Changing an antibody's interface with a Rheinheimera DUF3240 protein

A glutamine on a helix stood out at this site, a polar side chain among alanines, a leucine and an isoleucine, with acidic residues at either end of the stretch. It belonged to the target, a DUF3240 domain-containing protein from Rheinheimera, and the binder was an antibody Fv. All structures and effects on binding described here were computed, not measured.

Target sequence: MVNAEQQSPQLMLTLIVPQSLADACADVLMQIPVVQGFTQDDVLGFSRRPSAMSTAEQVAGRQVNSRFQLLLSEDEAQIVLASLVEQQLSGRLHYVLSAVLAHGHCLPAEAL

Starting Fv: VH: QVQLVESGAEVKKPGSSVKVSCKASGGTFSDMAISWVRQAPGQGPEWMGGIFLILGTIKYAPKFQGRVTITADDFAGTVYMELSSLRSEDTAMYYCAKLTVLGSLRFFSVWGKGTTVTVSS VL: QSVLTQPPSVSAAPGQKVTISCSGSSSNIGKFGVSWYQQLPGTAPKLLIYDNNKRPSGIPDRFSGSKSGTSATLGITGLQTGDEADYYCGTLEDPLTWYLVFGGGTKLTVL

Predicted structure:
């Protein structure tokens, strides 16, 4: 408990973008030096507010999005979001910041 | 097109405070990174602090920490800077400026016209 | 004392070329992009160059920028009397900050 004050708050930044913007978003993230990594998956989204959905998506009632998840400090999250705004992704991008209580790596078993 | 307009010139006595406003228009205010930069006569620009409005994050230069307070009013589209315990060396032109942040790239893309703060007895 | 070093003044005749240097270190100019600002007498600074050599819309191509190692250079060709101004360089020292360190400025006189 003694050293908790030296750890900056950790955040999970979750980005939801339309599938059509997924490659652009990934490219921006890969060009930001403070981004050490992210995970990406496909998700289906529903919203009561109209969006730029295809005809098939309008019939299905859900749209195909890409989700990005990044573990960041607050300062790093600020840089990522500002960079996405400058690439004009802000109007088509949904983000969520979540507090992370802890993160780490389990020690690997010695292989040899 | 983003425009920034600071409040009018101020004449202040040593030991008092000044509060300068910066009204932003022509863009999405809640997406902006707005800084306060001052310039004493015959000198280069000096960053005082700024606010990144998406997250409401505020940063101050170490030289001004404890004397400068930055706030924002989202409905008015306005950022404020208050500098306390004024001294004669605080006499300068004060600018608000929009910072472009793109990865490790930073530059001030838009500047207000500036406002003069004069500190004299 | 400024972290970035610029000559205090330069001069040249109309129509000629001038260069303005900005010297820094491996921790700033050596790592990060340089921006240049023009400040005409009695006006606010204006962005001329960003990311070492890129011009924003509306800046004529007679303004150019370059970087080599820990130094940056602003070049101005076809000098006009309206180019008389102070010129400042700016850059980062840390990718997690969002302030710039500035040079002390260079006064350009067009004779």

Numbering runs sequentially along each chain. Antibody residues are marked VH or VL, and unmarked residues are the target's. At the start, CDR-H2 surrounded that glutamine, Gln78, and neighbouring Leu81, while CDR-H3 lay along the helix from Ile79 to Gln87 and CDR-L3 reached Val34, Asp75 and Glu76. Each mutant was made from the running best and compared with it.

The mutant VH Phe52Met/VH Ser104Ala/VL Pro95Ile was predicted to stabilize the complex and became the running best. VH Met52 rested against Gln78 as the phenylalanine had, and VH Ala104 stayed on Pro33. VL Ile95 packed against Val34, which the proline had only grazed. VH Leu55 added contact with Ala77 and a backbone hydrogen bond to Gln78, although the VH Lys98 salt bridge to Glu86 was lost. Better nonpolar packing may have helped, but no single change could be credited.

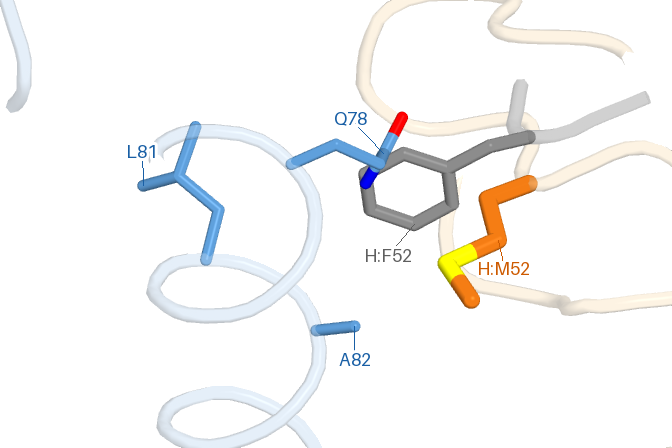
VH Phe52Met beside Gln78, Leu81 and Ala82, with the old side chain gray, the new one orange and target residues blue. Only one of the repeated predictions is pictured each time, with dashes for its possible hydrogen bonds; some don't hold up in repeat predictions, and the text doesn't count them.

VH Leu55Lys/VH Ala104Gly/VL Ile95Leu was predicted to destabilize the complex greatly. No reliable binding arrangement emerged, so the new contacts were unknown. VH Leu55 had nestled among Ala77, Gln78, Leu81, Tyr95 and Leu97, a mostly nonpolar patch that would probably compensate a charged lysine poorly for shedding water.

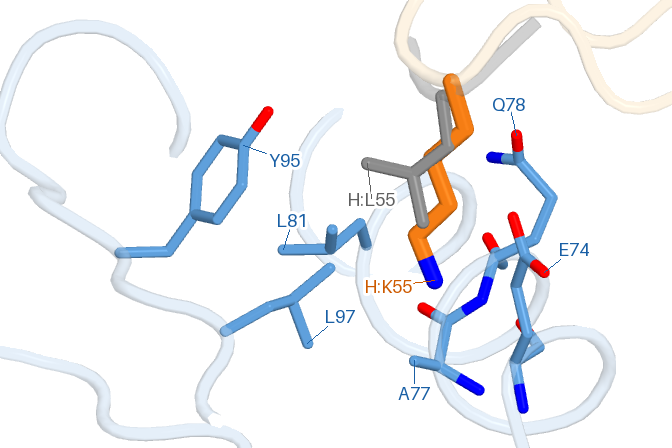
VH Leu55Lys laid onto the earlier pose, near Ala77, Gln78, Leu81 and Leu97.

For VH Leu55Tyr/VL Ile95Thr/VL Trp98Leu, the prediction was a large destabilization, with no dependable pose. Tyrosine may have been too bulky for the leucine's place, while threonine offered Val34 less nonpolar surface. VL Trp98 had only brushed Gln78.

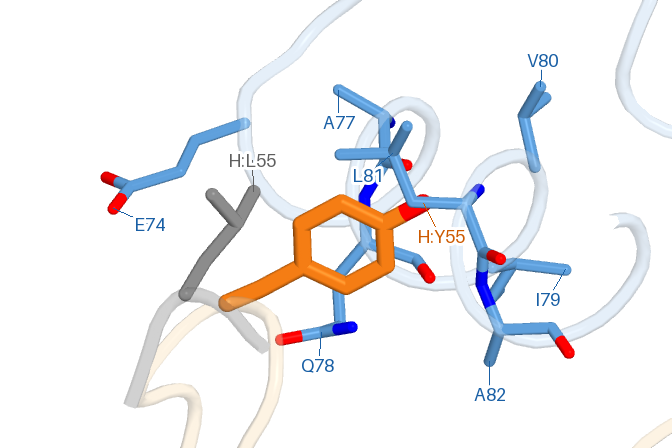
VH Leu55Tyr overlaid on the earlier pose, near Ala77, Gln78 and Leu81.

VH Ile54Val/VH Leu55Thr/VL Leu96Ile was predicted to destabilize the complex severely, and the Fv could not be placed with confidence. VH Ile54 had covered Leu81, Ala82 and Val85, so shortening both it and its neighbour plausibly left the helix underpacked. VL Leu96 had made only glancing contacts.

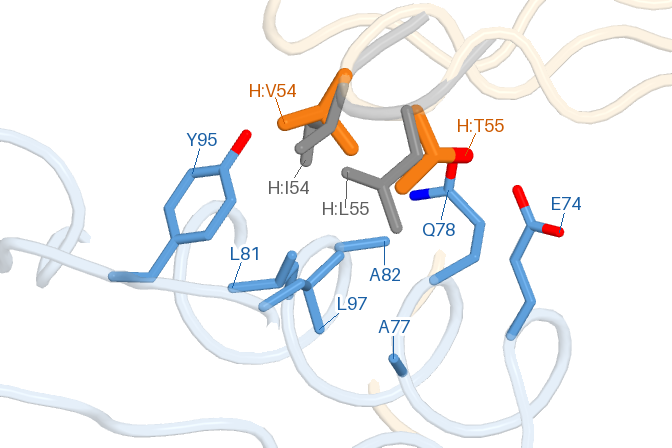
VH Leu55Thr and VH Ile54Val laid onto the earlier pose, near Gln78, Leu81, Ala82 and Leu97.

With VH Leu55Phe/VH Thr100Asn/VH Leu102Gly, the complex was predicted to be far less stable, and its geometry was uncertain. Phenylalanine kept VH position 55 nonpolar but changed its shape. In CDR-H3, glycine removed the side chain that had lain against Ser83 and Gln87, and asparagine replaced the threonine touching Glu86.

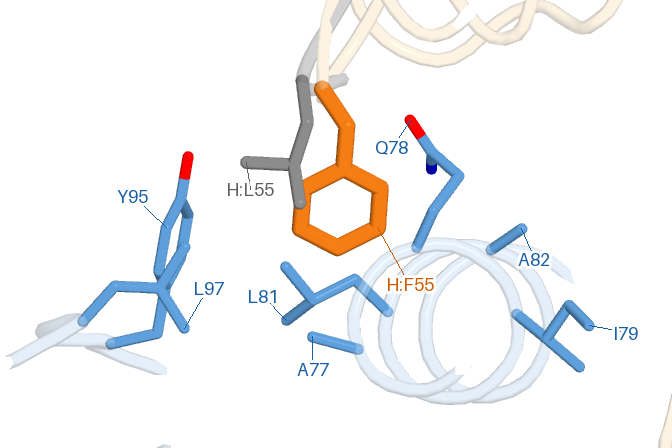
VH Leu55Phe superimposed on the earlier pose, near Gln78, Leu81, Tyr95 and Leu97.

VH Asp31Glu/VL Gly33Pro/VL Thr97Ser was predicted to stabilize the complex and took over as the running best. VH Glu31 touched Val85 just as the aspartate had, neither VL position made lasting contact with the target, and VH Leu55 lost touch with Tyr95. These contacts did not explain the gain. Proline may have stiffened CDR-L1, but that remained a guess.

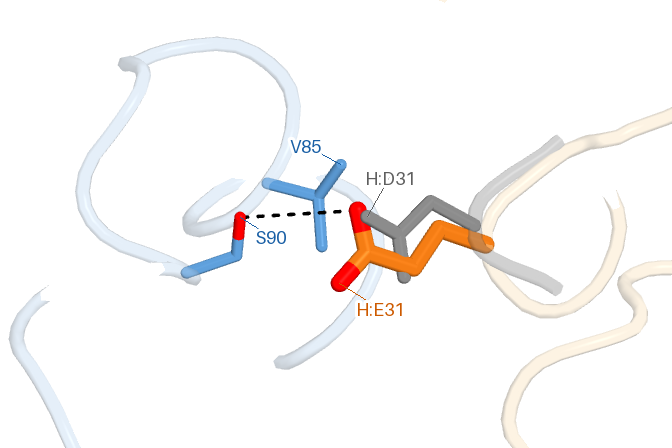
VH Asp31Glu beside Val85 and Ser90.

VH Leu55Ile/VL Ile95Val/VL Leu96Ile was predicted to destabilize the complex. VH Ile55 kept the leucine's contacts, including the backbone hydrogen bond, and also reached Glu74, while VL Ile96 settled against Asp75. However, VL Val95 only skimmed Val34 and Ile79, whereas the isoleucine had packed on Pro33 and Val34. Losing hold of that nonpolar loop was one plausible cost.

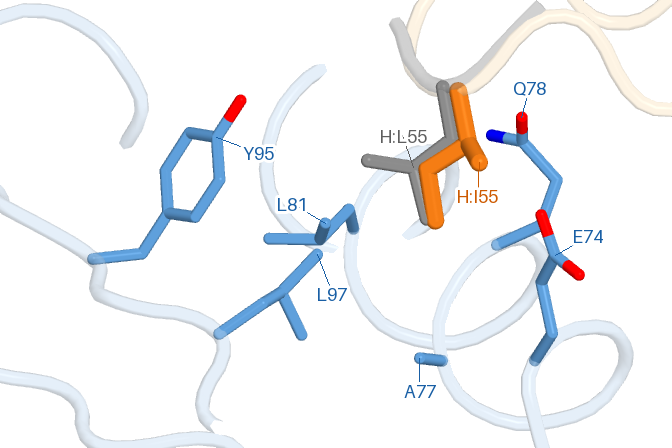
VH Leu55Ile among Glu74, Ala77, Gln78, Leu81 and Leu97.

A large destabilization was predicted for VH Leu55Phe/VH Val101Thr/VL Leu96Phe, which yielded no trustworthy pose. Besides putting a ring in the CDR-H2 leucine's place, it swapped a methyl for a hydroxyl on the valine that had rested on Ala82. An alanine side chain offers a hydroxyl no hydrogen-bonding partner.

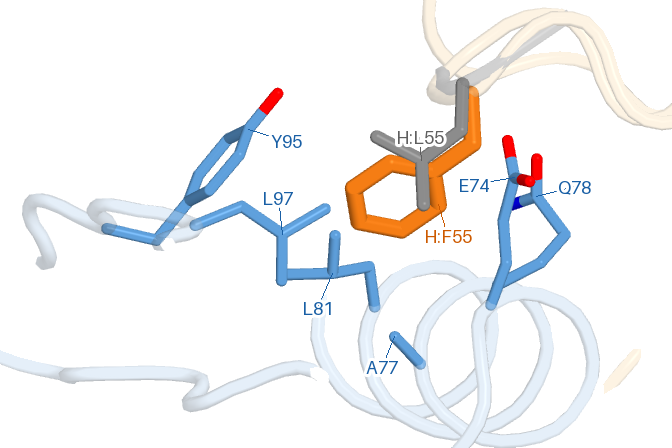
VH Leu55Phe laid onto the earlier pose, near Glu74, Gln78, Leu81 and Leu97.

VH Leu102Arg/VH Gly103His/VL Ile95Phe was predicted to destabilize the complex strongly. VH Arg102 left Ser83 and Gln87 for Glu86 but formed no salt bridge. VH His103 kept the glycine's backbone hydrogen bond to Ser83, packed against Gln31 and Ile32, and hydrogen-bonded to the Gln31 backbone. VL Phe95 added Ile79 to Pro33 and Val34. The contacts did not account for the loss, though the larger side chains may have strained the loops.

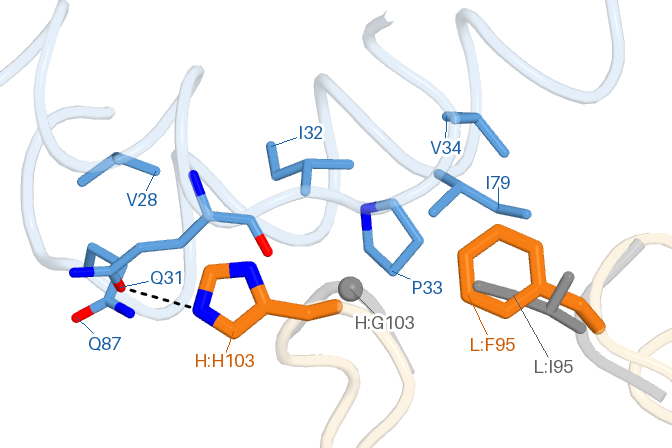
VH Gly103His and VL Ile95Phe near Gln31, Ile32, Pro33, Val34 and Ile79.

VH Leu55Val/VH Leu102Asn/VL Ile95Leu left the complex much less stable in the prediction, without a credible pose. Valine may have been too short to reach Leu81 and Leu97 as leucine had. Asparagine also made the contact with Ser83 and Gln87 polar, and VL Leu95 moved the branch point of the side chain facing Pro33 and Val34.

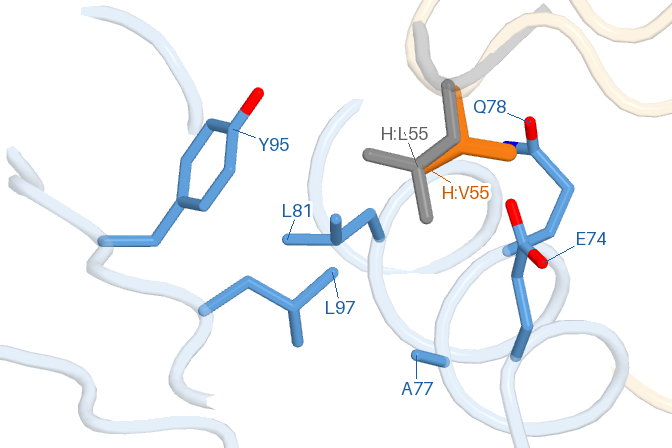
VH Leu55Val overlaid on the earlier pose, near Ala77, Gln78, Leu81 and Leu97.

VH Thr28Ile/VH Leu105Asp/VH Arg106Phe was predicted to stabilize the complex and was carried forward as the running best. VH Phe106 packed against Ile79, which the arginine had scarcely reached, while the other two positions stayed clear of the target. The VH Lys98 salt bridge to Glu86 returned, VH Val101 gained Ser83, VH Leu102 shifted from Ser83 and Gln87 to Glu86, and VH Ile54 lost Ala82. Covering Ile79 with a nonpolar ring was a likely contributor, though it was not tested alone.

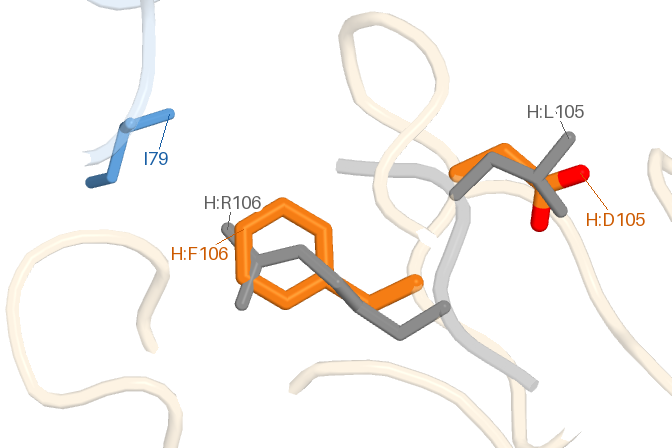
VH Arg106Phe and VH Leu105Asp, shown with Ile79.

VH Leu55Asp/VH Phe106Val/VL Ile95Val was predicted to destabilize the complex sharply, leaving the pose unresolved. Aspartate brought a negative charge to the patch around Leu81 and Leu97, and the valines shortened the side chains that had covered Ile79, Pro33 and Val34. Any of these could have been costly.

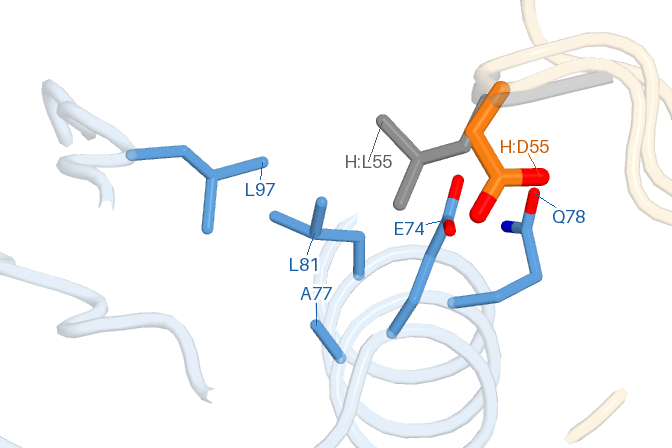
VH Leu55Asp laid onto the earlier pose, near Glu74, Gln78, Leu81 and Leu97.

The prediction for VH Glu31Asp/VH Lys59Asp/VH Leu102Glu was a major destabilization, with no convincing placement of the Fv. VH Lys59 had formed a salt bridge with Asp75, and VH Leu102 had lain against Glu86. Both changes set an acid opposite an acid, so repulsion was a reasonable inference. VH Asp31 simply restored the starting residue beside Val85.

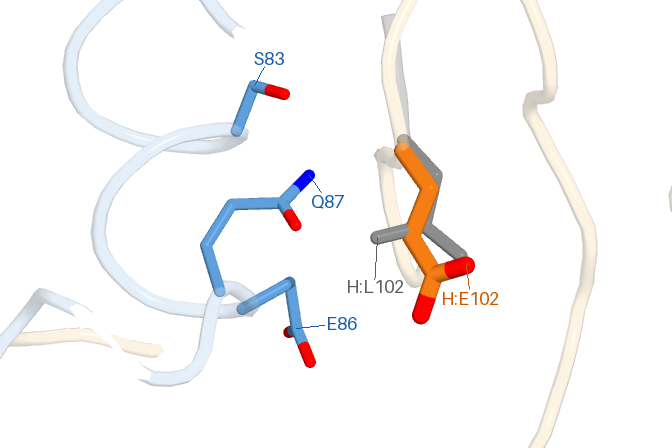
VH Leu102Glu superimposed on the earlier pose, near Ser83, Glu86 and Gln87.

VH Leu55Tyr/VH Val101Asn/VL Ile95Val was predicted to destabilize the complex heavily, and no reliable structure resulted. Tyrosine may have crowded the CDR-H2 contact, while asparagine put a polar amide where valine had fitted against Ala82 and Ser83.

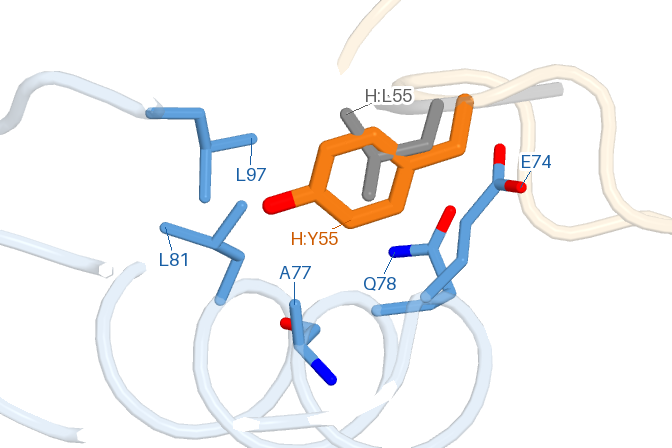
VH Leu55Tyr laid onto the earlier pose, near Glu74, Ala77, Gln78, Leu81 and Leu97.

VH Leu102Ser/VH Gly103Met/VL Leu96Ile was predicted to destabilize the complex. VH Ser102 traded packing on Glu86 for a hydrogen bond to Gln87. VH Met103 kept the backbone bond to Ser83 and reached Val28, Gln31 and Ile32, while VL Ile96 remained peripheral. VH Thr57 gained a hydrogen bond to Gln78 and VL Ile95 reached Ile79, but VH Phe106 came off Ile79. The lost packing may have outweighed the additions.

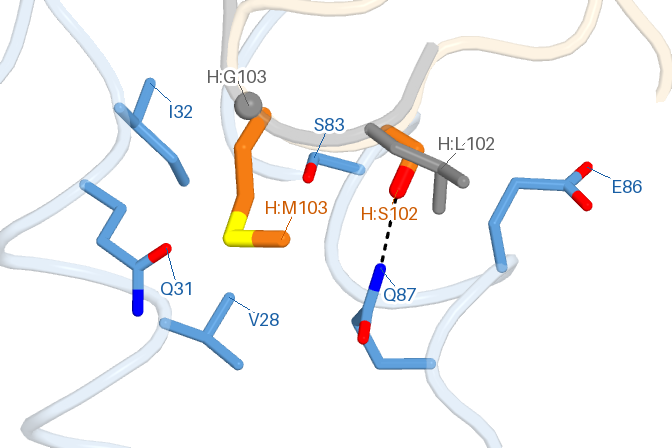
VH Gly103Met and VH Leu102Ser near Val28, Gln31, Ile32, Ser83, Glu86 and Gln87.

VH Leu55His/VH Gly56Tyr/VH Val101Gly was predicted to destabilize the complex greatly and gave no dependable pose. Histidine put a polar ring on the leucine's patch, and tyrosine added bulk where glycine had just grazed Gln78. VH Gly101 had no side chain to offer Ala82 and Ser83.

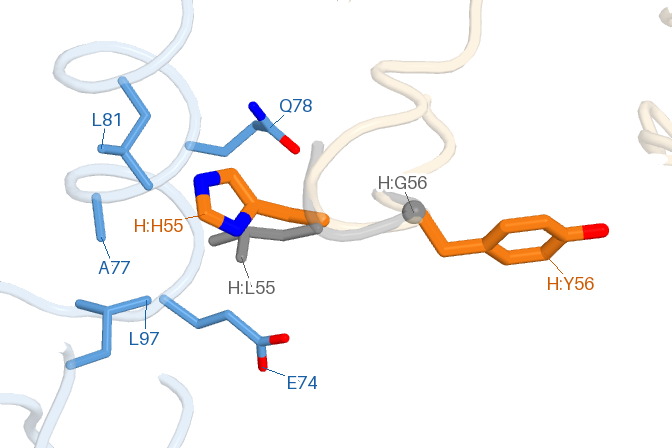
VH Leu55His and VH Gly56Tyr overlaid on the earlier pose, near Glu74, Gln78 and Leu81.

For VH Glu31Phe/VH Thr57Tyr/VH Phe106Tyr, the complex was predicted to be destabilized. VH Phe31 stayed on Val85, and VH Tyr57 kept the Gln78 contact while packing against and hydrogen-bonding to Glu74. VH Met52 also gained Ala82, and VH Val101 a backbone bond to Ser83. VH Tyr106, however, made only faint contact with Ile79, which may have cost more than the rest supplied.

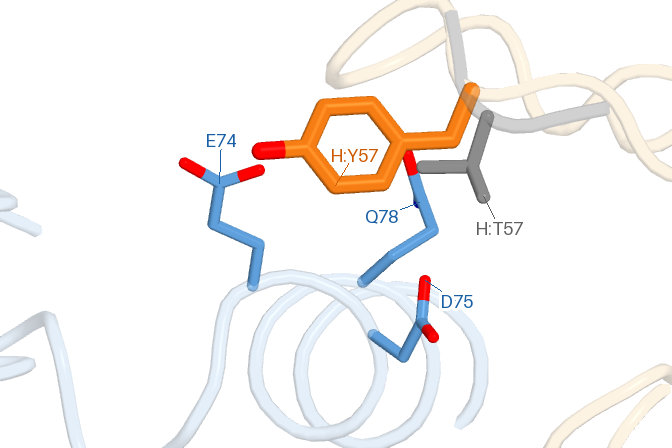
VH Thr57Tyr beside Glu74, Asp75 and Gln78.

The best design overall carried VH Thr28Ile/Asp31Glu/Phe52Met/Ser104Ala/Leu105Asp/Arg106Phe and VL Gly33Pro/Pro95Ile/Thr97Ser. Its complex was predicted to be far more stable than the starting one, with moderate confidence in the modelled interface.

Final Fv: VH: QVQLVESGAEVKKPGSSVKVSCKASGGIFSEMAISWVRQAPGQGPEWMGGIMLILGTIKYAPKFQGRVTITADDFAGTVYMELSSLRSEDTAMYYCAKLTVLGADFFFSVWGKGTTVTVSS VL: QSVLTQPPSVSAAPGQKVTISCSGSSSNIGKFPVSWYQQLPGTAPKLLIYDNNKRPSGIPDRFSGSKSGTSATLGITGLQTGDEADYYCGTLEDILSWYLVFGGGTKLTVL

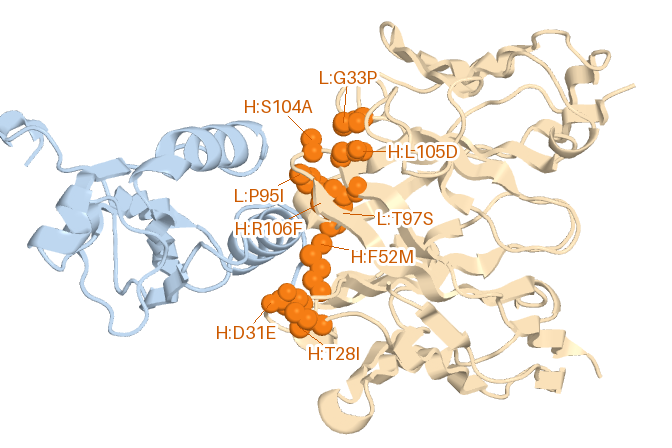
The whole final complex, with the target pale blue, the Fv pale orange and side chains that differ from the start as orange spheres.

Because the changes always came in groups, this target's preferences remained inferences. The predictions favored nonpolar side chains of fitting size along its helix, most consistently leucine at VH 55 against Ala77, Gln78, Leu81 and Leu97. Every mutant replacing it fared worse, and only the one with isoleucine kept a credible pose. They also favored VH Ile54 on Leu81 and Val85, VH Val101 on Ala82 and Ser83, VH Leu102 on Glu86, VH Phe106 on Ile79, and VL Ile95 on Pro33 and Val34. Lysines at VH 59 and VH 98 complemented Asp75 and Glu86, and glycine sufficed at VH 103 for the backbone bond to Ser83. The predictions argued against acids facing the target's acids, against shortening the nonpolar side chains or making them polar, and against adding bulk at VH 103 merely to make more contacts.